The target is signal peptidase I from Mesomycoplasma.

Target sequence: MFPTLQHGQKIFINRVKSPKRNDIVAFNYKEIVLIKRILGLPGDKIIVKDNEIYINDKKVATFIKSATFLFDGIVPENKFFAVGDNLENSSDSRDFGFFDLDDVIGIL

Starting binder sequence: SSENELEDVLILVQVPPGQPDEKMDEVKSKMEEFAKERGIEHKLYNAEGGIVALVGRISDKQREELMKVADEVLSQ

In silico complex, binder last:
């Protein structure tokens, strides 16, 4: 579980390296910065069901509020799938779909 | 280690819940003004949860100064 974001918090970020699975990234989405954990990267097999996410045939998330972005396939090139660590209080890929790797500001 | 050493950082400013969107704009505007005056490499964003995020190469001293600017706006 990564820490809660707090007023005055300074977070060292890496703006050079490419993100890896399970990294927490800061990225721009429709002029809002989101901070989410990567579950899926290009080439990963991903299944997004109502209440579960599988990456490469392993269940990696279970949640109560149903996803509205349902998907069964391969994470596309230059895209990633990311969720907030508080799965019940996060707006993320489960509703928005894939994010663009070009929008990543840095890795936490 | 040194308070003057520049580092790649994300700095977070929480605008209290229930404030109008204009408060976030005011925080951003004042932080932007200060950063430009000092030649601080930066970019400002709105982040979810009522957070203003500043990304840049920033020293601990500059972070303290930027936070003072934000706190003054928030105290109004």
């Amino acid at each position: 579980m990564f820490p809660t974001l707090q007023h005055g918090q300074k977070i060292f970020i890496n703006r050079v390296k490419s993100p890896k699975r399970n990294d927490i990234v800061a990225f721009n989405y429709k002029e809002i910065v989101l901070i989410k954990r990567i579950l899926g990267l290009p080439g990963d097999k991903i299944i997004v069901k109502d209440n579960e996410i599988y990456i490469n045939d392993k269940k990696v998330a279970t949640f109560i509020k149903s996803a509205t972005f349902l998907f069964d396939g391969i994470v596309p090139e230059n895209k990633f799938f990311a969720v907030g660590d508080n799965l019940e209080n996060s707006s993320d890929s489960r509703d928005f779909g894939f994010f663009d790797l070009d929008d990543v500001i840095g890795i936490l | 280690s040194s308070e003057n050493e520049l580092e790649d950082v994300l700095i977070l400013v929480q605008v209290p819940p229930g404030q109008p969107d204009e408060k976030m704009d005011e925080v951003k505007s004042k932080m932007e003004e200060f950063a430009k005056e000092r030649g601080i490499e930066h970019k400002l964003y709105n982040a979810e949860g009522g957070i203003v995020a500043l990304v840049g190469r920033i020293s601990d001293k500059q972070r303290e100064e930027l936070m003072k600017v934000a706190d003054e706006v928030l105290s109004q």

All structures and binding outcomes here are computer predictions, not measurements.

What happens when the binder's first strand takes Asp8 to Tyr, Val9 to Phe and Leu10 to Val?

Result: Predicted binding is far weaker than for the starting design, and no reliable complex emerges. The original residues lie along target Lys10 to Ile13, with Asp8 forming a salt bridge to target Arg15 that tyrosine cannot make. No one mutation can be blamed.

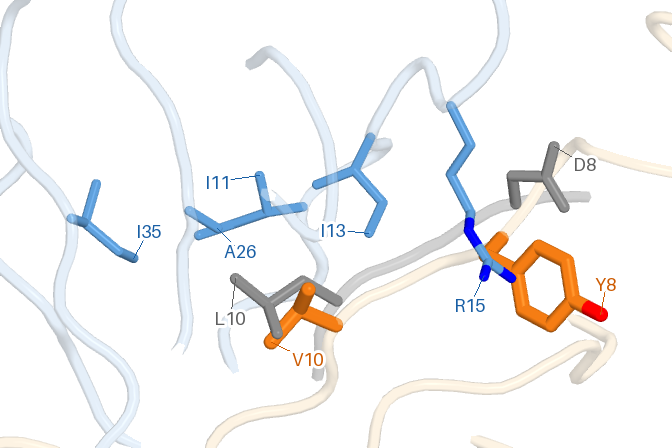
Binder Leu10 to Val and Asp8 to Tyr (old side chains gray, new orange), with target Ile11, Ile13 and Arg15 (blue). Each close-up shows one of several predicted models, with close polar atoms joined by dashes; some don't hold up in repeat predictions, and the text doesn't count them.

How does the binder fare with Leu12 to Ile, Asn46 to Thr and Arg63 to Tyr?

Result: Predicted binding is about the same. Ile12 trades target Ile11 for Gln6 and Gln9, Thr46 adds a hydrogen bond to target Glu31, and Tyr63 removes a positive charge beside target Lys10. Contacts lost elsewhere may offset any gain.

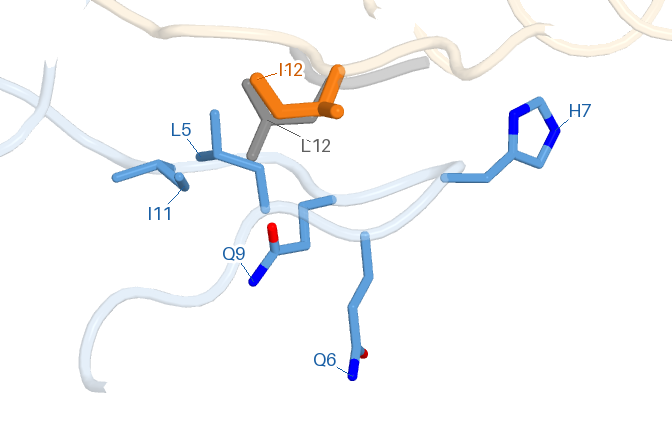
Binder Leu12 to Ile, with target Leu5, Gln6, Gln9 and Ile11.

What about Asn46 to Arg, on the binder's second strand?

Result: The mutation is predicted to be tolerated, without gain. Both residues bond to target Val33 backbone to backbone, which may explain why the side chain matters little.

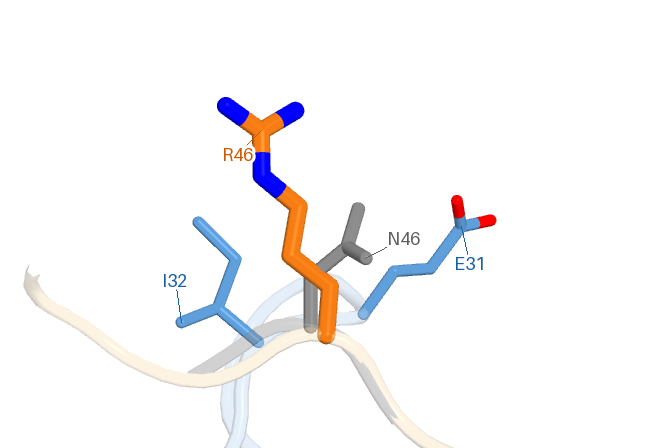
Binder Asn46 to Arg, beside target Glu31 and Ile32.

And Asn46 to His?

Result: The prediction is essentially unchanged. Histidine keeps the same backbone bond to target Val33.

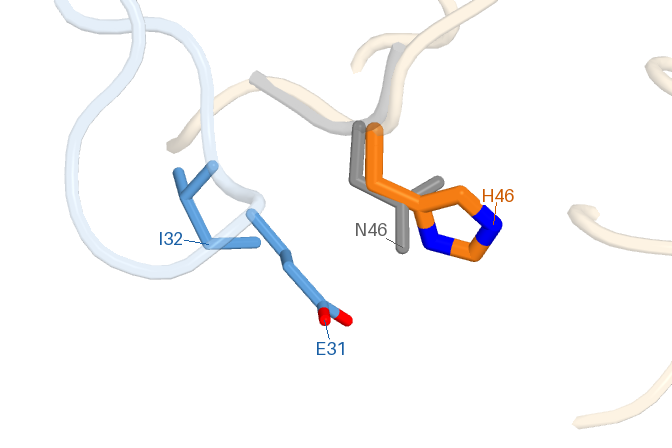
Binder Asn46 to His, beside target Glu31 and Ile32.

What if Leu10 to Val joins Asp60 to Trp and Arg63 to Asp, both on the binder's second helix?

Result: This step comes out far behind in the prediction. Asp63 gains a salt bridge to target Lys10, but Trp60 gives one up, and the shorter Val10 stops packing against target Ile11. Their effects cannot be separated.

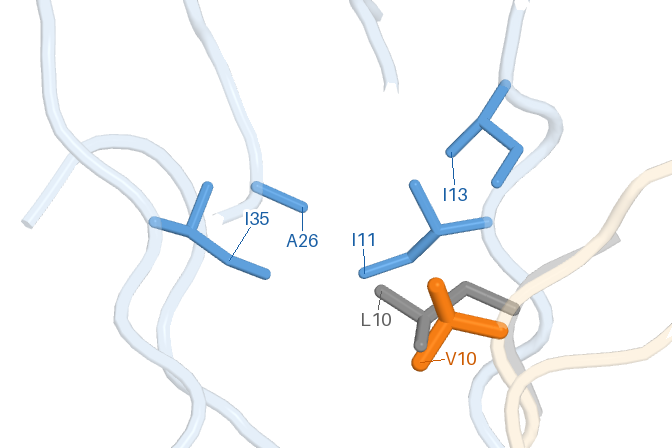
Binder Leu10 to Val, near target Ile11 and Ile13.

What does the binder's Arg63 to Tyr do alone?

Result: It is predicted to strengthen binding, and this version replaces the start as the best design so far. Tyrosine still hydrogen bonds to the backbone of target Gly8 and rests against target Lys10, now without a like charge. Elsewhere, binder Ile51 reaches target Leu5, while binder Glu7 loses its salt bridge. Reduced repulsion may contribute, although the same mutation brings no net gain alongside Ile12 and Thr46.

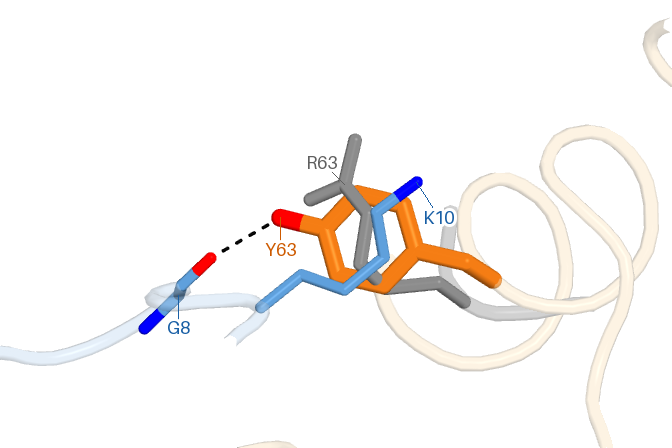
Binder Arg63 to Tyr, with target Gly8 and Lys10.

With Tyr63 carried forward, how does Val9 to Leu affect the binder?

Result: It is predicted to weaken binding. Leucine still meets target Lys10 and Phe12 but loses target Ile11. Valine's compact, strand-favoring shape may fit better here.

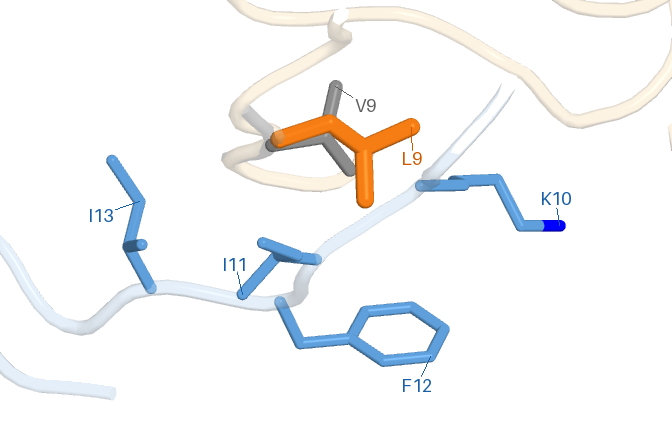
Binder Val9 to Leu, with target Lys10, Ile11 and Phe12.

What follows from Ile11 to Val in the same binder strand?

Result: Predicted binding holds level, and the mutation is not kept. Either side chain only grazes target Gln9 and Lys10, so trimming it changes little at the interface.

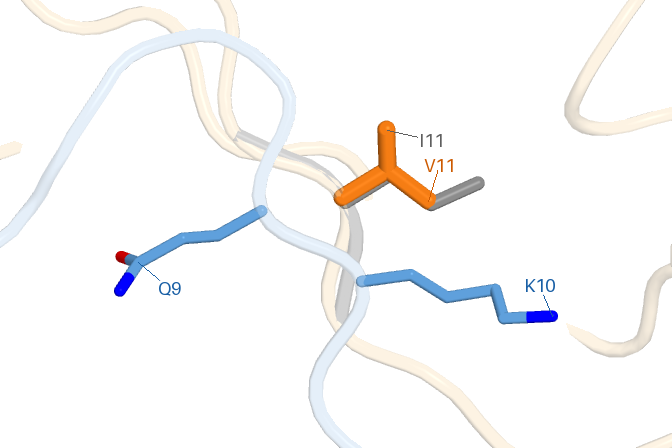
Binder Ile11 to Val, near target Gln9 and Lys10.

How do the binder mutations Leu12 to Val, Tyr45 to Leu, Tyr63 to His and Glu64 to Asp act together?

Result: They are predicted to diminish binding sharply. Val12 and His63 retain the earlier contacts, and position 64 has no lasting partner. Leu45 loses target Ile105, a possible cause that this step does not isolate.

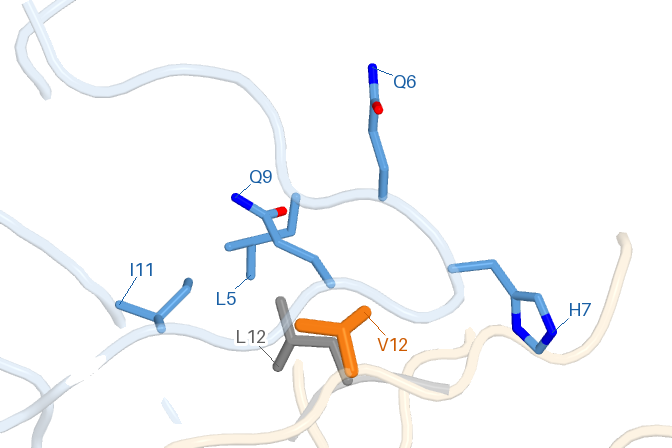
Binder Leu12 to Val, with target Leu5, Gln6 and Gln9.

What about the binder's Leu12 to Ile by itself?

Result: It ties with the best design so far in the prediction and is set aside. Isoleucine preserves the backbone bonds to target Gly8 and Gln9, and its added contact with target Gln6 brings no evident benefit.

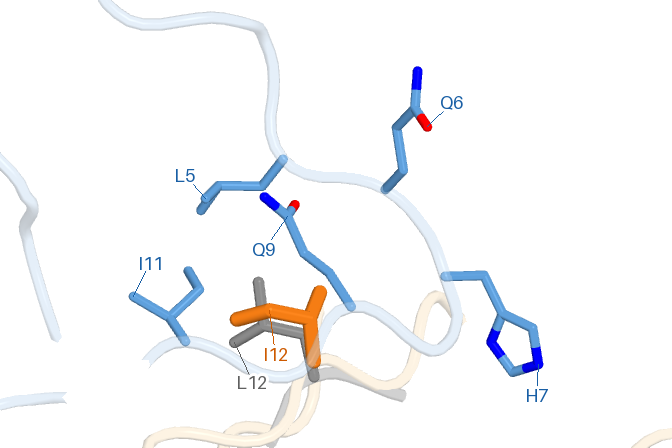
Binder Leu12 to Ile, with target Leu5, Gln6 and Gln9.

What if the binder takes Tyr45 to Val, Gly56 to Trp and Met67 to Asn?

Result: Predicted binding is much weaker, with no dependable placement on the target. Tyr45 previously covers target Val33 and Ile105, and Met67 target His7 and Gly8. Smaller replacements could forfeit that packing, while tryptophan may crowd the binder's third strand.

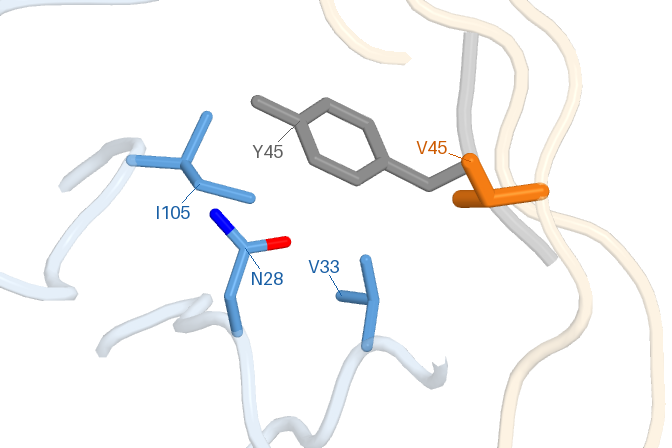
Binder Tyr45 to Val, with target Asn28, Val33 and Ile105.

How does the binder respond to Ile11 to Tyr, Val13 to Ser, Asn46 to Ile and Met67 to Tyr?

Result: The set is predicted to be very damaging, leaving the complex too uncertain to read. Val13 and Met67 both lean on target His7 beforehand, so disturbing that patch is one possible explanation.

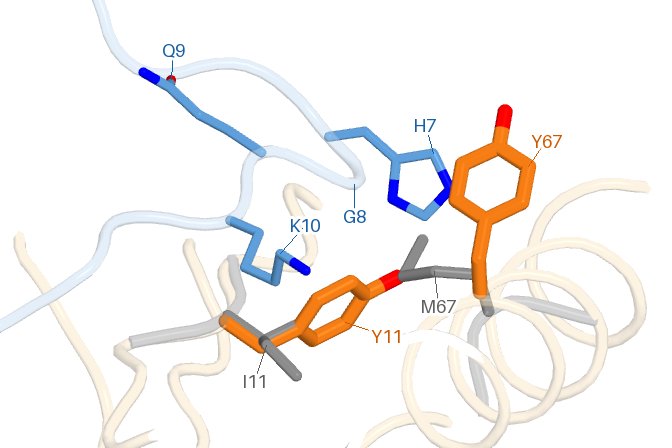
Binder Ile11 to Tyr and Met67 to Tyr, with target His7, Gly8, Gln9 and Lys10.

What comes of Asp8 to Leu, Leu10 to Lys and, in a binder loop, Glu48 to Asp?

Result: This design falls far behind in the prediction and has no settled binding position. Leu8 cannot form the salt bridge to target Arg15, binder Lys10 brings charge to a nonpolar contact with target Ile11, and the shorter Asp48 may miss target Lys36. Any of these could contribute.

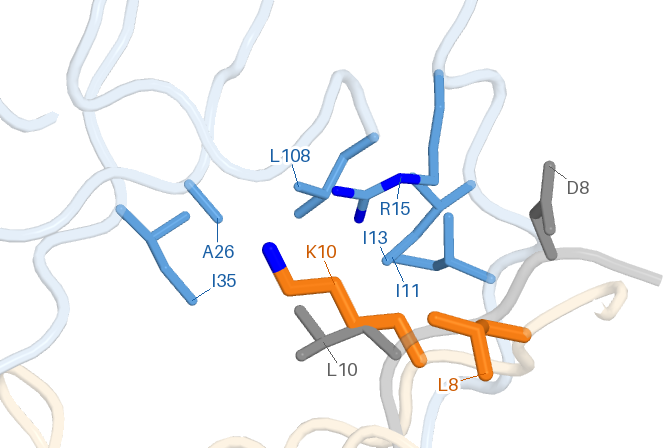
Binder Leu10 to Lys and Asp8 to Leu, with target Ile11, Ile13 and Arg15.

What does the binder's Ile11 to Asn do alone?

Result: It is predicted to weaken binding greatly, and no trustworthy complex forms. Isoleucine's faint contact with target Gln9 and Lys10 does not explain this. Since valine is tolerated, a nonpolar, branched residue may be needed to support the binder's own strand.

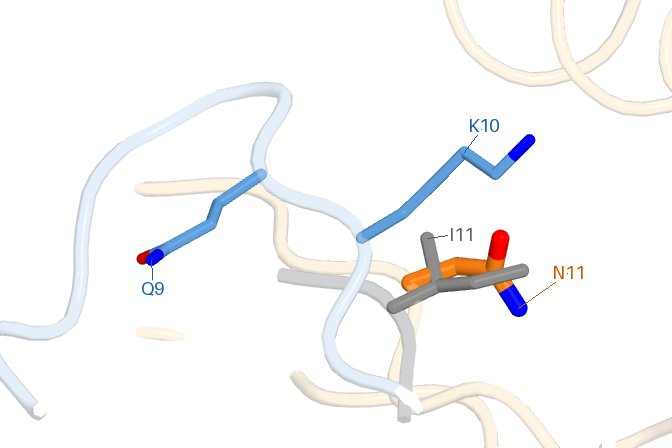
Binder Ile11 to Asn, near target Gln9 and Lys10.

What happens with Leu12 to Ile, Asp21 to Ala, Ser29 to Ala and Ile51 to Gly in the binder?

Result: The combination is predicted to boost binding, and all four enter the best design so far. Ile12 keeps leucine's contacts, Gly51 on the third strand gives up target Leu5, and the first-helix alanines have no stable target partner. Binder Leu10 now reaches target Val33 and Ile35, and binder Gln14 bonds to the backbone of target Leu5. Ile12 alone is neutral, suggesting that the other mutations play a part.

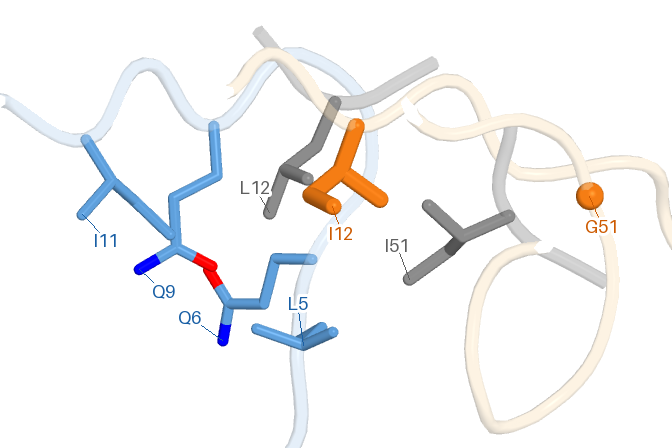
Binder Leu12 to Ile and Ile51 to Gly, with target Leu5 and Gln9.

How does this binder fare with Glu7 to Ile, Asp8 to Leu, Ala47 to Leu and Asp60 to Arg?

Result: Predicted binding is far weaker. Leu47 gains packing against target Leu5 and Val33, but salt bridges vanish from binder positions 8 and 41 to target Arg15, and from 60 to target Lys10. Nonpolar contact seems a poor substitute for those charge pairs.

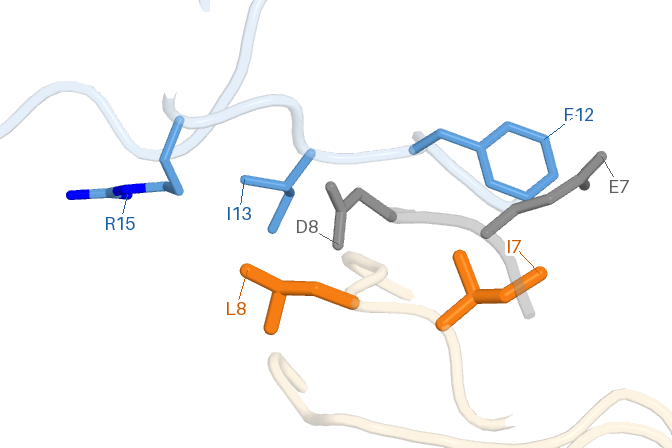
Binder Asp8 to Leu and Glu7 to Ile, with target Phe12, Ile13 and Arg15.

What does Asn46 to Arg do in the best design so far?

Result: It makes little predicted difference and is not kept. A side-chain hydrogen bond to target Glu31 goes, but backbone pairing with target Glu31 and Val33 remains, as does packing against target Ile32.

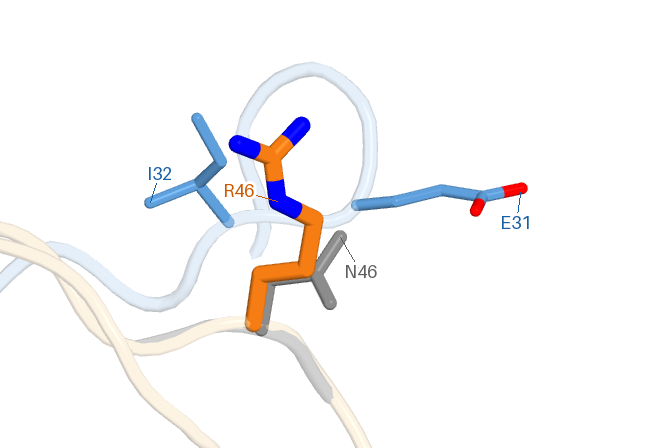
Binder Asn46 to Arg, beside target Glu31 and Ile32.

How do Leu10 to Lys, Ile11 to Leu, Val13 to Arg and Asp60 to Met affect the binder?

Result: They are predicted to diminish binding severely, and the binder cannot be placed with any certainty. Its new lysine puts a charge where leucine meets target Ile11, Val33 and Ile35, Arg13 adds bulk beside target His7, and Met60 cannot form a salt bridge to target Lys10. Each is a plausible cause.

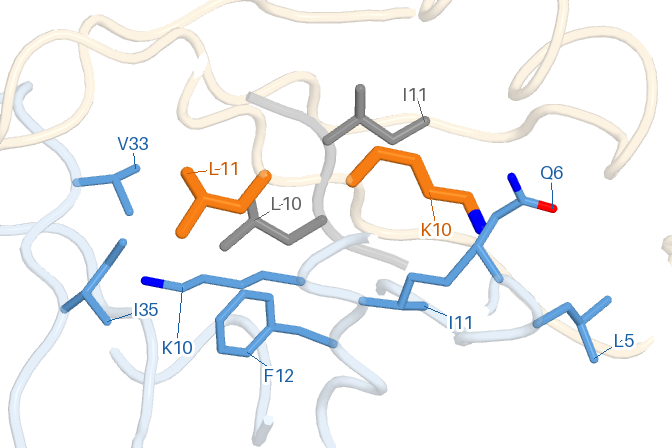
Binder Leu10 to Lys and Ile11 to Leu, with target Lys10, Ile11, Val33 and Ile35.

What if the binder takes Leu10 to Val, Gln14 to Leu and Glu72 to Ala?

Result: This step comes out ahead in the prediction, and all three are kept. Val10 holds its backbone bond but packs against target Ile13 instead of Ile11, Val33 and Ile35. Leu14 stays against target Gln6 and His7 without glutamine's side-chain hydrogen bonds, and Ala72 has no lasting target contact. These contacts do not readily explain the gain.

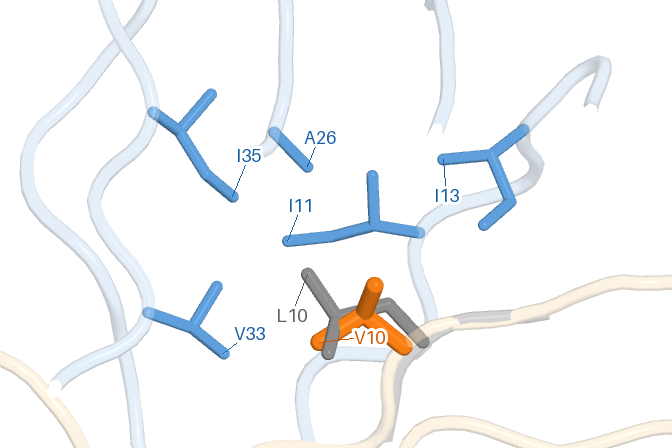
Binder Leu10 to Val, with target Ile11, Ile13, Val33 and Ile35.

Which design is best overall?

This last one, whose predicted binding is far stronger than at the start. It carries Leu10 to Val, Leu12 to Ile, Gln14 to Leu, Asp21 to Ala, Ser29 to Ala, Ile51 to Gly, Arg63 to Tyr and Glu72 to Ala.

Final binder sequence: SSENELEDVVIIVLVPPGQPAEKMDEVKAKMEEFAKERGIEHKLYNAEGGGVALVGRISDKQYEELMKVADAVLSQ

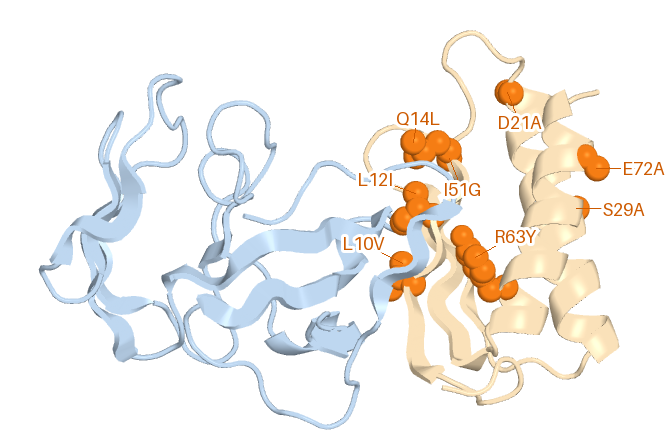
The whole final complex, with the target pale blue, the binder pale orange and side chains that differ from the start as orange spheres.

What does this target want from a binder?

The predictions favor a first strand that pairs backbone to backbone along target Gly8 to Ile13, with compact nonpolar side chains at binder positions 9 to 13. On the second strand, Tyr45 covers target Val33 and Ile105, while position 46 pairs through its backbone and accepts several side chains. Acidic binder residues supply salt bridges: Asp8 and Glu41 to target Arg15, Glu48 to target Lys36, and Asp60 to target Lys10. On the second helix, Met67 rests against target His7 and Gly8, and tyrosine is favored over arginine at position 63.

The clearest things to avoid in the binder are asparagine at position 11 and leucine at 9. The predictions also disfavor lysine at 10, smaller residues at 45 and removing the acids at 8 or 60, though these appear only alongside other mutations.